Biochemist: Which surface of the target, a polyketide cyclase/dehydrase from Actinomycetes, does this 85-residue minibinder cover?

The target sequence is: MTVPIDPAEFLVTIKPKHTMYQTTVLDADPDTVWAEIRNVLNLVKILFGDTVGNSHWVDGGSPELVPSRYEFTMLQNQGLVQQEVAGRNEVDRSLTYRTLAPVLCLYDYVATYRVFPVTNEPGRSFLEYRREFMVTDDAAPEIVQGLMAMMDNQISVVRDYFAPPQQ

The starting binder is: MDNKKYEKIFKDEDFLDFYDKHKEILSFFFGVEDNDRDDLSKESISNVSNGEQLYAILKIIKAYLISKLGLTEEEAEEFAEYLAN

Structure prediction before any mutation:
Amino acid sequence: MTVPIDPAEFLVTIKPKHTMYQTTVLDADPDTVWAEIRNVLNLVKILFGDTVGNSHWVDGGSPELVPSRYEFTMLQNQGLVQQEVAGRNEVDRSLTYRTLAPVLCLYDYVATYRVFPVTNEPGRSFLEYRREFMVTDDAAPEIVQGLMAMMDNQISVVRDYFAPPQQ
Amino acid sequence: MDNKKYEKIFKDEDFLDFYDKHKEILSFFFGVEDNDRDDLSKESISNVSNGEQLYAILKIIKAYLISKLGLTEEEAEEFAEYLAN
């Protein structure tokens, strides 16, 4: 049994949790958007495009089950990501997923996205995307900044995916 | 500023040490799977087809230039744009 740590020393050893919150308007109605991204592997494909490899459900998972585990690789056959749908609410059009093992210096990653209607604009949606995570002790600040900037940009990738074709 | 003068960063010993220390993450983003960082160049970066990878690469390089070489935000952004085109 260890002696209690001085409160000041205890506060120094507590690692801060990072939070990110992104929003955008989408040029599609909420049911159209939700029908696609209620399956989180469809969102993974939207975000990462053709470099996503071998996305599949594992351990008896499926697009309909909660909880439900899945895997994919970020670069065809490298960069394994192991995740779980922790919750899905069809009434709220929301989904929460979490990372089961560290990825790219991030761990304890949990994210929730939710699709809202826009008042008096039935052909549009409001997407809310919230993330929380920890960063490993050995991560360089430059790498963390790049990863967070990439995650910030992902909201625009989703917006562009649902935008009408140009031309 | 002469955007080409920072291309030597990919041969710079301090940058290569930074790369090696974080090789798992950086090799993933830079797309040099079968070889080492010696093949990094403007050409290899500008030809990255995945937009999320390219965006991450450019932001990491930008952050490195600011924090390690003392570039301004504008100078680092100009080099990042050069790499992307």
């Amino acid at each position: 049994m260890t002696v209690p740590i001085d409160p000041a020393e205890f506060l120094v050893t507590i690692k801060p949790k990072h939070t990110m919150y992104q929003t955008t308007v989408l040029d599609a109605d909420p049911d159209t958007v939700w029908a696609e991204i209620r399956n989180v592997l469809n969102l993974v494909k939207i975000l990462f495009g053709d470099t996503v490899g071998n996305s599949h459900w594992v351990d008896g998972g499926s697009p309909e089950l909660v909880p439900s585990r899945y895997e994919f690789t970020m670069l065809q056959n490298q960069g394994l990501v192991q995740q779980e749908v922790a919750g899905r609410n069809e009434v709220d059009r929301s989904l929460t997923y979490r990372t089961l093992a560290p990825v790219l210096c991030l761990y304890d990653y949990v994210a929730t996205y939710r699709v809202f209607p826009v008042t008096n604009e039935p052909g549009r949606s409001f997407l809310e995307y919230r993330r929380e995570f920890m960063v490993t002790d050995d991560a360089a600040p430059e790498i963390v900044q790049g990863l967070m900037a990439m995650m910030d940009n992902q909201i625009s990738v989703v917006r562009d995916y649902f935008a009408p074709p140009q031309q | 500023m002469d955007n080409k003068k920072y291309e030597k960063i990919f041969k710079d010993e301090d940058f290569l040490d930074f790369y090696d220390k974080h090789k798992e993450i950086l090799s993933f983003f830079f797309g040099v799977e079968d070889n080492d960082r010696d093949d990094l160049s403007k050409e290899s970066i500008s030809n990255v087809s995945n937009g999320e990878q390219l965006y991450a690469i450019l932001k990491i390089i930008k952050a490195y230039l600011i924090s390690k070489l003392g570039l301004t935000e504008e100078e680092a952004e100009e080099f990042a744009e050069y790499l992307a085109n």

Structural biologist: It covers a target helix bearing E142, I143, A149 and M150, plus neighboring loops around L104 and T51. The binder meets this largely hydrophobic patch with its second and fourth helices. Nothing here is measured in a lab: the structures are predicted, and each effect is judged from the computed interface.

Biochemist: With the starting design as the running best, does E52K+A63G+S67R undermine what it already does well?

Structural biologist: Yes, the prediction is worse. On binder helix 4, residue 52 moves from target M150 to N153 and V157. G63 gives up alanine's packing against target E142 and Q145, while R67 replaces a hydrogen bond to E142 with a salt bridge. Lost packing may outweigh the new charge pair, but no single mutation can be blamed.

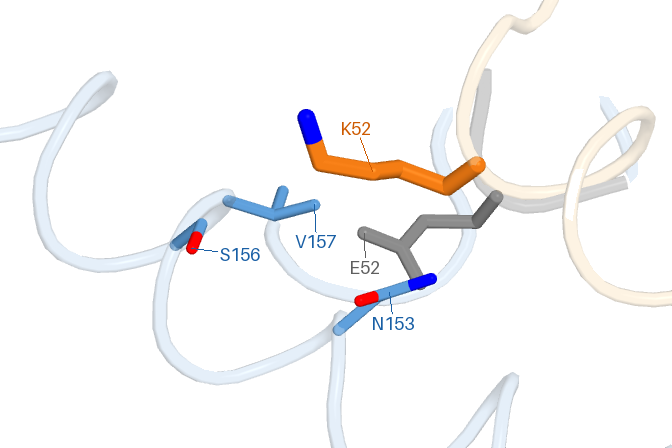
E52K near target N153, S156 and V157, with the old side chain gray, the new one orange and target residues blue. The close-ups each come from a single predicted structure, whose polar contacts are dashed; some don't hold up in repeat predictions, and the text doesn't count them.

Biochemist: Is the I25Y+F29D+Y64A variant worth synthesizing for tighter binding?

Structural biologist: No, it is predicted to bind far worse, with no reliable placement on the target. In binder helix 2, I25 normally rests against target L104, C105 and I143, and F29 against L104 and L147; binder Y64 only grazes E142. Burying aspartate among leucines is plausibly costly, though the other mutations may contribute.

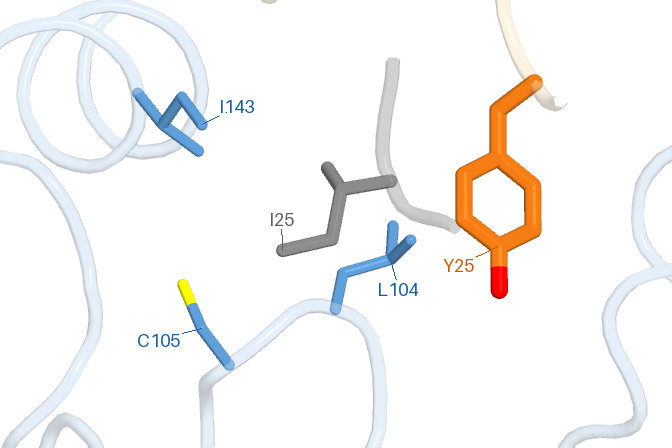
I25Y overlaid on the earlier pose, beside target L104, C105 and I143.

Biochemist: Tell me what Y55Q does to affinity.

Structural biologist: It sharply lowers predicted affinity. The tyrosine on binder helix 4 lies across target A149, M150 and N153, whereas glutamine holds no lasting contact. The binder shifts, and its K21 gains a salt bridge to target D138, which apparently cannot make up for the ring's broad surface.

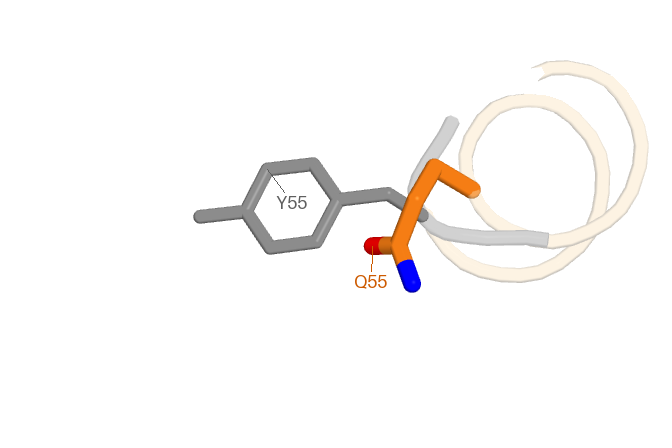
Y55Q, with no target residue near enough to draw.

Biochemist: Does L26W+N50M+I60Q undermine the running best?

Structural biologist: Yes, severely: no convincing complex is predicted. Binder L26 and I60 originally meet target I143 from separate helices, while loop residue N50 hydrogen-bonds to target T51 and the F48 backbone. Extra bulk at 26, lost hydrogen bonds at 50 and polarity at 60 could each hurt.

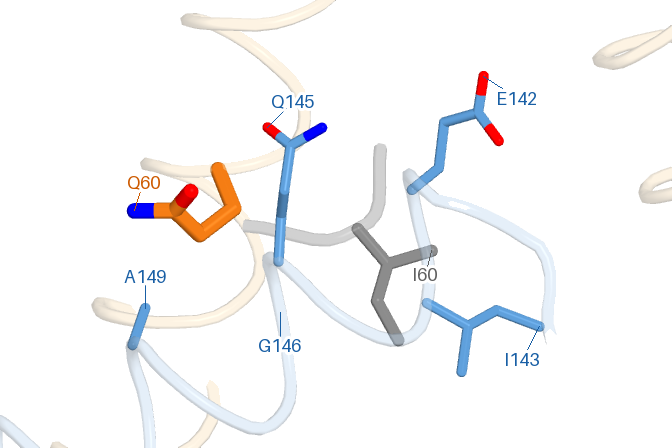
I60Q overlaid on the earlier pose, near target I143, G146 and A149.

Biochemist: Would F18I+E33T+E52W be worth making?

Structural biologist: No, expect much weaker binding, and its position on the target is uncertain. Binder F18, in helix 2, normally covers target A140, E142 and I143; loop residue E33 just brushes Q78, and E52 leans on M150. Losing one ring or accommodating another might be responsible, but this variant cannot separate them.

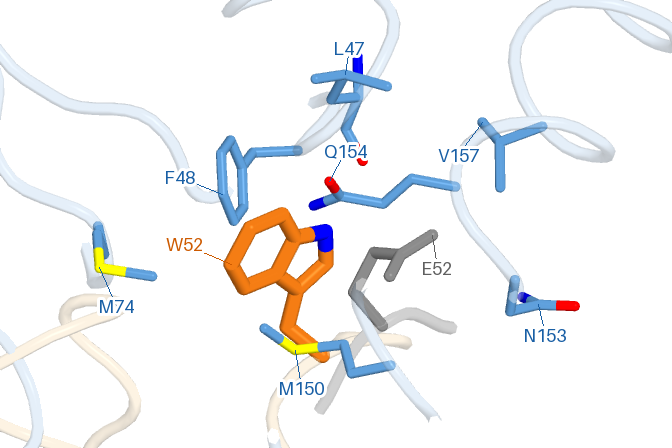
E52W overlaid on the earlier pose, near target L47, M150, Q154 and V157.

Biochemist: What does L26R do to affinity?

Structural biologist: Predicted affinity falls steeply, leaving no dependable pose. The leucine on binder helix 2 touches target I143. Arginine's charge needs water or a polar partner, and this greasy spot probably offers neither.

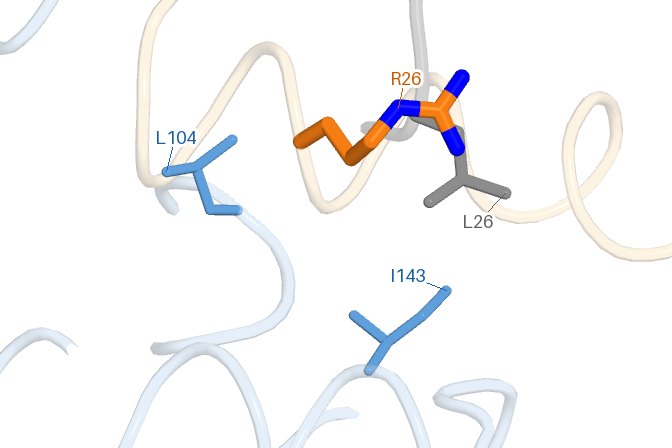
L26R overlaid on the earlier pose, beside target L104 and I143.

Biochemist: Does E52Q undermine what the running best does well?

Structural biologist: No, it is predicted to build on it, and becomes the running best. Glutamine keeps the contact with target M150, adds packing against Q154 and V157, and hydrogen-bonds to Q154 and the L47 backbone. Its amide can donate hydrogen bonds, unlike charged glutamate, and is easier to bury, which likely explains the gain.

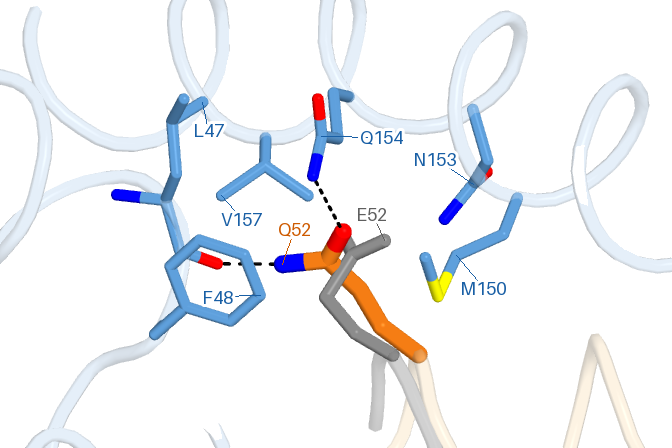
E52Q among target L47, M150, Q154 and V157.

Biochemist: Is adding A56W worth a synthesis?

Structural biologist: No, modelled binding is far worse. The alanine on binder helix 4 sits against target M150. Tryptophan also reaches A149 and N153, but binder N50 loses its hold on target T51. I suspect the bulky ring disturbs how the helices seat together, despite touching more of the target.

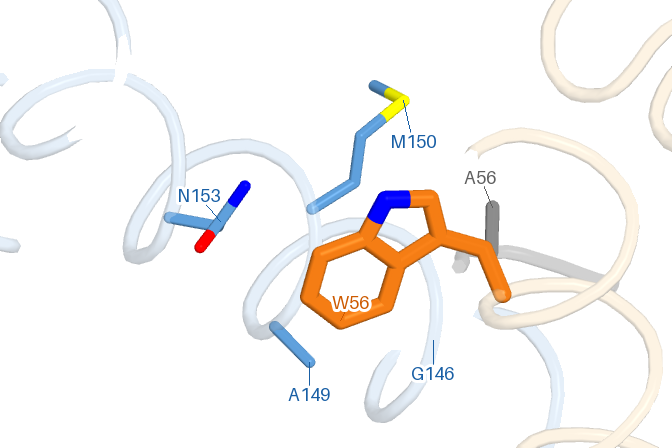
A56W against target G146, A149, M150 and N153.

Biochemist: Tell me how Q52K+A56N+K59L affects affinity.

Structural biologist: It greatly lowers expected affinity, and no trustworthy arrangement emerges. Binder helix 4 loses the Q52 amide that bonds to target L47 and Q154, gains a larger polar group facing M150, and loses the lysine lying against A149. Any of these could matter.

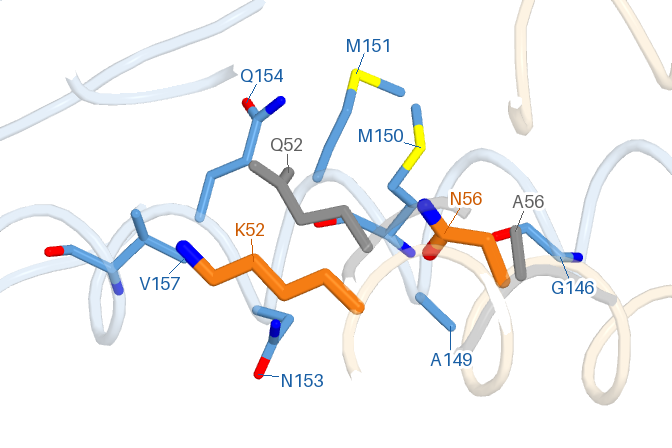
Q52K+A56N overlaid on the earlier pose, near target A149, M150 and Q154.

Biochemist: Does H22N undercut the running best?

Structural biologist: No, it keeps pace in the prediction, though it isn't carried forward. The histidine on binder helix 2 touches target A140 and I143, and asparagine retains only I143. The ring therefore seems dispensable.

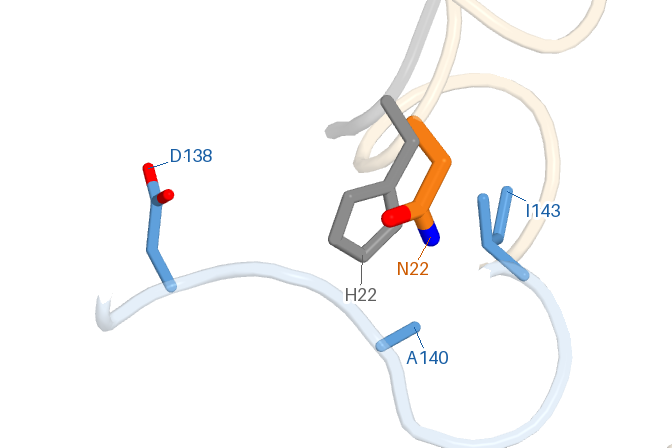
H22N near target D138, A140 and I143.

Biochemist: Is S67V worth synthesizing if I want tighter binding?

Structural biologist: No, it is predicted to bind much worse. The serine on binder helix 4 hydrogen-bonds to target E142, which valine scarcely reaches. Removing the hydroxyl probably deprives that carboxylate of a useful partner, and branched valine may also sit awkwardly in the helix.

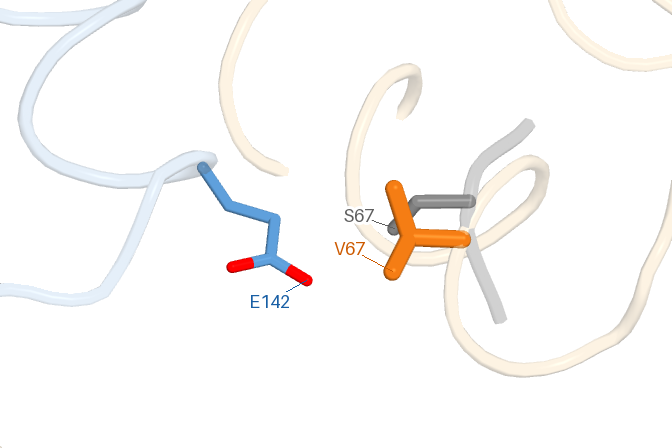
S67V beside target E142.

Biochemist: What happens to affinity with I25K?

Structural biologist: Computed affinity drops heavily, and the binder cannot be placed with confidence. Its isoleucine bridges target loop residues L104 and C105 and helix residue I143. A charged lysine presumably suits that nonpolar junction poorly.

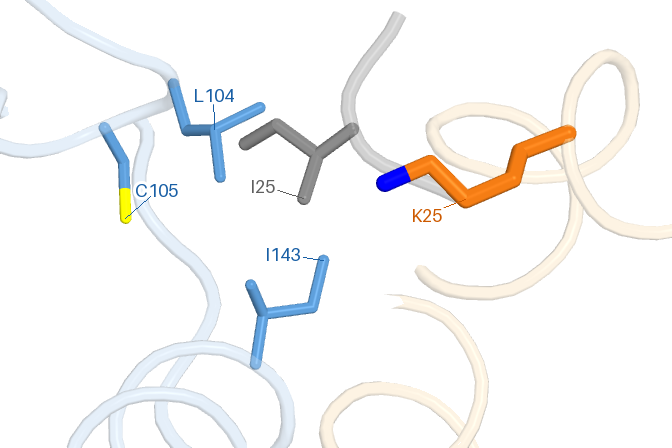
I25K overlaid on the earlier pose, beside target L104, C105 and I143.

Biochemist: Does F18R undermine the existing interface?

Structural biologist: Yes, the prediction is far worse, without a credible bound pose. Binder F18 lies over target A140, E142 and I143. Although arginine could in principle pair with E142, the result suggests that the ring's packing matters more here.

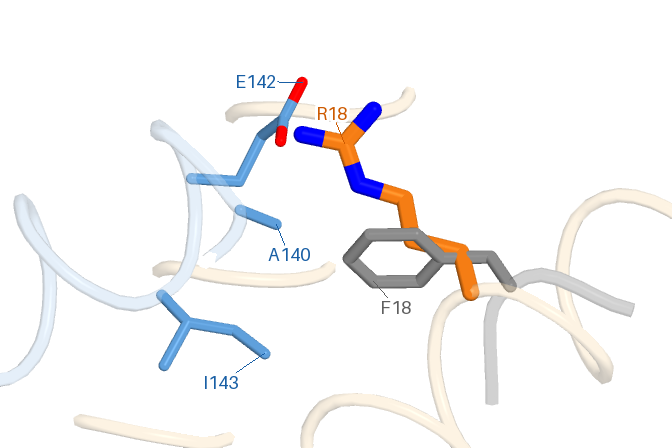
F18R overlaid on the earlier pose, beside target A140, E142 and I143.

Biochemist: Would F28E+Q53L+K68E merit synthesis?

Structural biologist: No, expected binding is much weaker, and the new contacts are uncertain. Binder F28 normally nestles among target M74, L75, Q78, G79 and L104, Q53 touches L75, and K68 forms a salt bridge with E142. Removing an aromatic anchor and facing E142 with a like charge are both plausible causes, though neither is isolated.

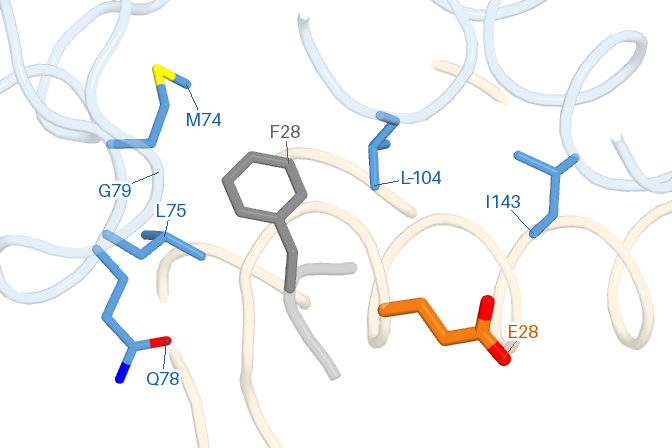
F28E near target M74, L75, G79 and L104.

Biochemist: Tell me what V32I+V48I+A56G does to affinity.

Structural biologist: It raises predicted affinity, so these mutations join E52Q in the running best. Binder loop positions 32 and 48 make no persistent target contact before or after. Where alanine pressed on target M150, glycine only skims G146, A149 and M150.

Elsewhere, binder H22 gains a hydrogen bond to the target A140 backbone, E24 reaches L104, F28 trades L75 and Q78 for N77, and L26 leaves I143. A smaller residue 56 may let the binder settle differently, consistent with A56W, but the isoleucines could also help from within the binder.

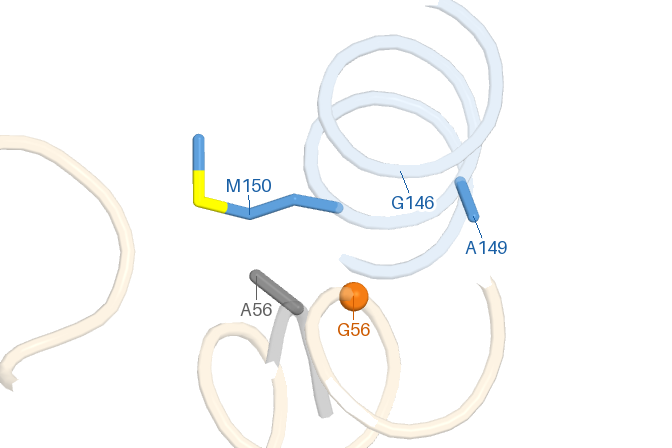
A56G facing target G146, A149 and M150.

Biochemist: Does F30V undermine this running best?

Structural biologist: Yes, predicted binding weakens. The phenylalanine on binder helix 2 reaches target G146, L147 and M150, while valine, apparently too short, makes no stable contact. The recently gained contacts of binder H22, E24 and F28 also disappear.

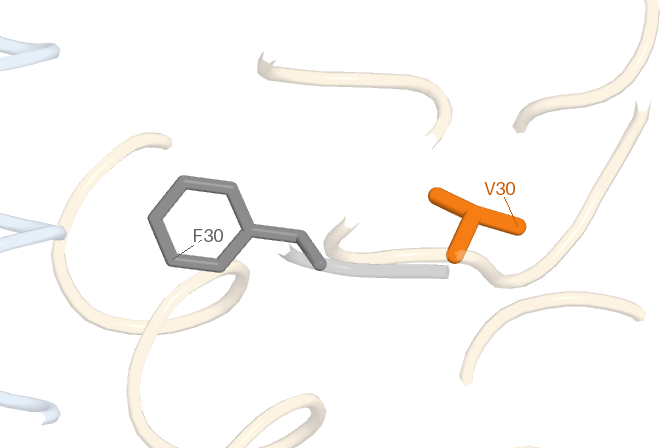
F30V, with no target residue close enough to show.

Biochemist: Is E81D worth making for tighter binding?

Structural biologist: Probably not; predicted binding looks about the same, and the running best keeps E81. Neither side chain on binder helix 5 engages the target steadily, and the charge is conserved, so little effect seems reasonable.

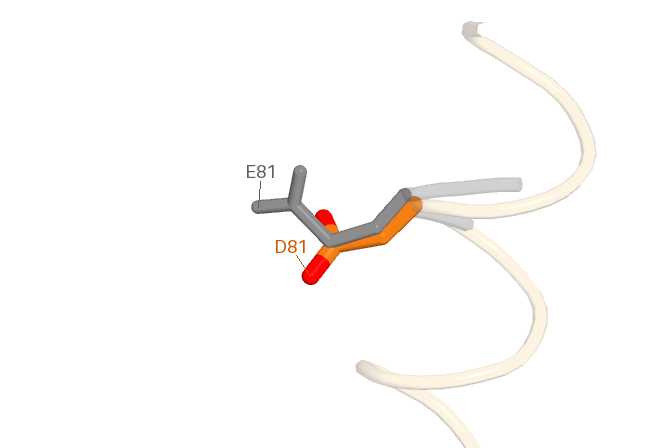
E81D, with no target residue within drawing range.

Biochemist: Which design comes out best overall?

Structural biologist: The one carrying V32I+V48I+E52Q+A56G. Its interface is confidently predicted, and its computed binding is far better than the starting design's.

Its sequence is: MDNKKYEKIFKDEDFLDFYDKHKEILSFFFGIEDNDRDDLSKESISNISNGQQLYGILKIIKAYLISKLGLTEEEAEEFAEYLAN

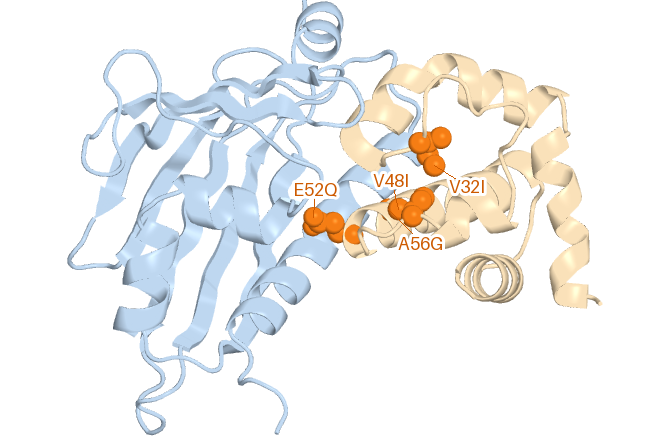
The final complex, with the target pale blue, the binder pale orange and side chains that differ from the start as orange spheres.

Biochemist: So what does this target want from a binder?

Structural biologist: The predictions favor a hydrophobic face on binder helix 2: F18 over target I143, I25 between I143 and the L104 loop, and F30 long enough to reach L147 and M150. Binder F28 and F29 extend that face, although the evidence for them comes only from combined mutations. Positive charge fares badly at 18, 25 and 26, whereas 22 tolerates asparagine.

On binder helix 4, they favor aromatic Y55 against target A149 and N153, and a very small residue at 56, with glycine supported only alongside the loop isoleucines. Polar contacts flank this region: binder Q52 offers a neutral amide to target Q154 and the L47 backbone, while the binder's S67 hydroxyl and K68 charge meet target E142. The modelled preference is to keep those partners, preserve the rings at 18, 30 and 55, and avoid bulk where the helices approach closely.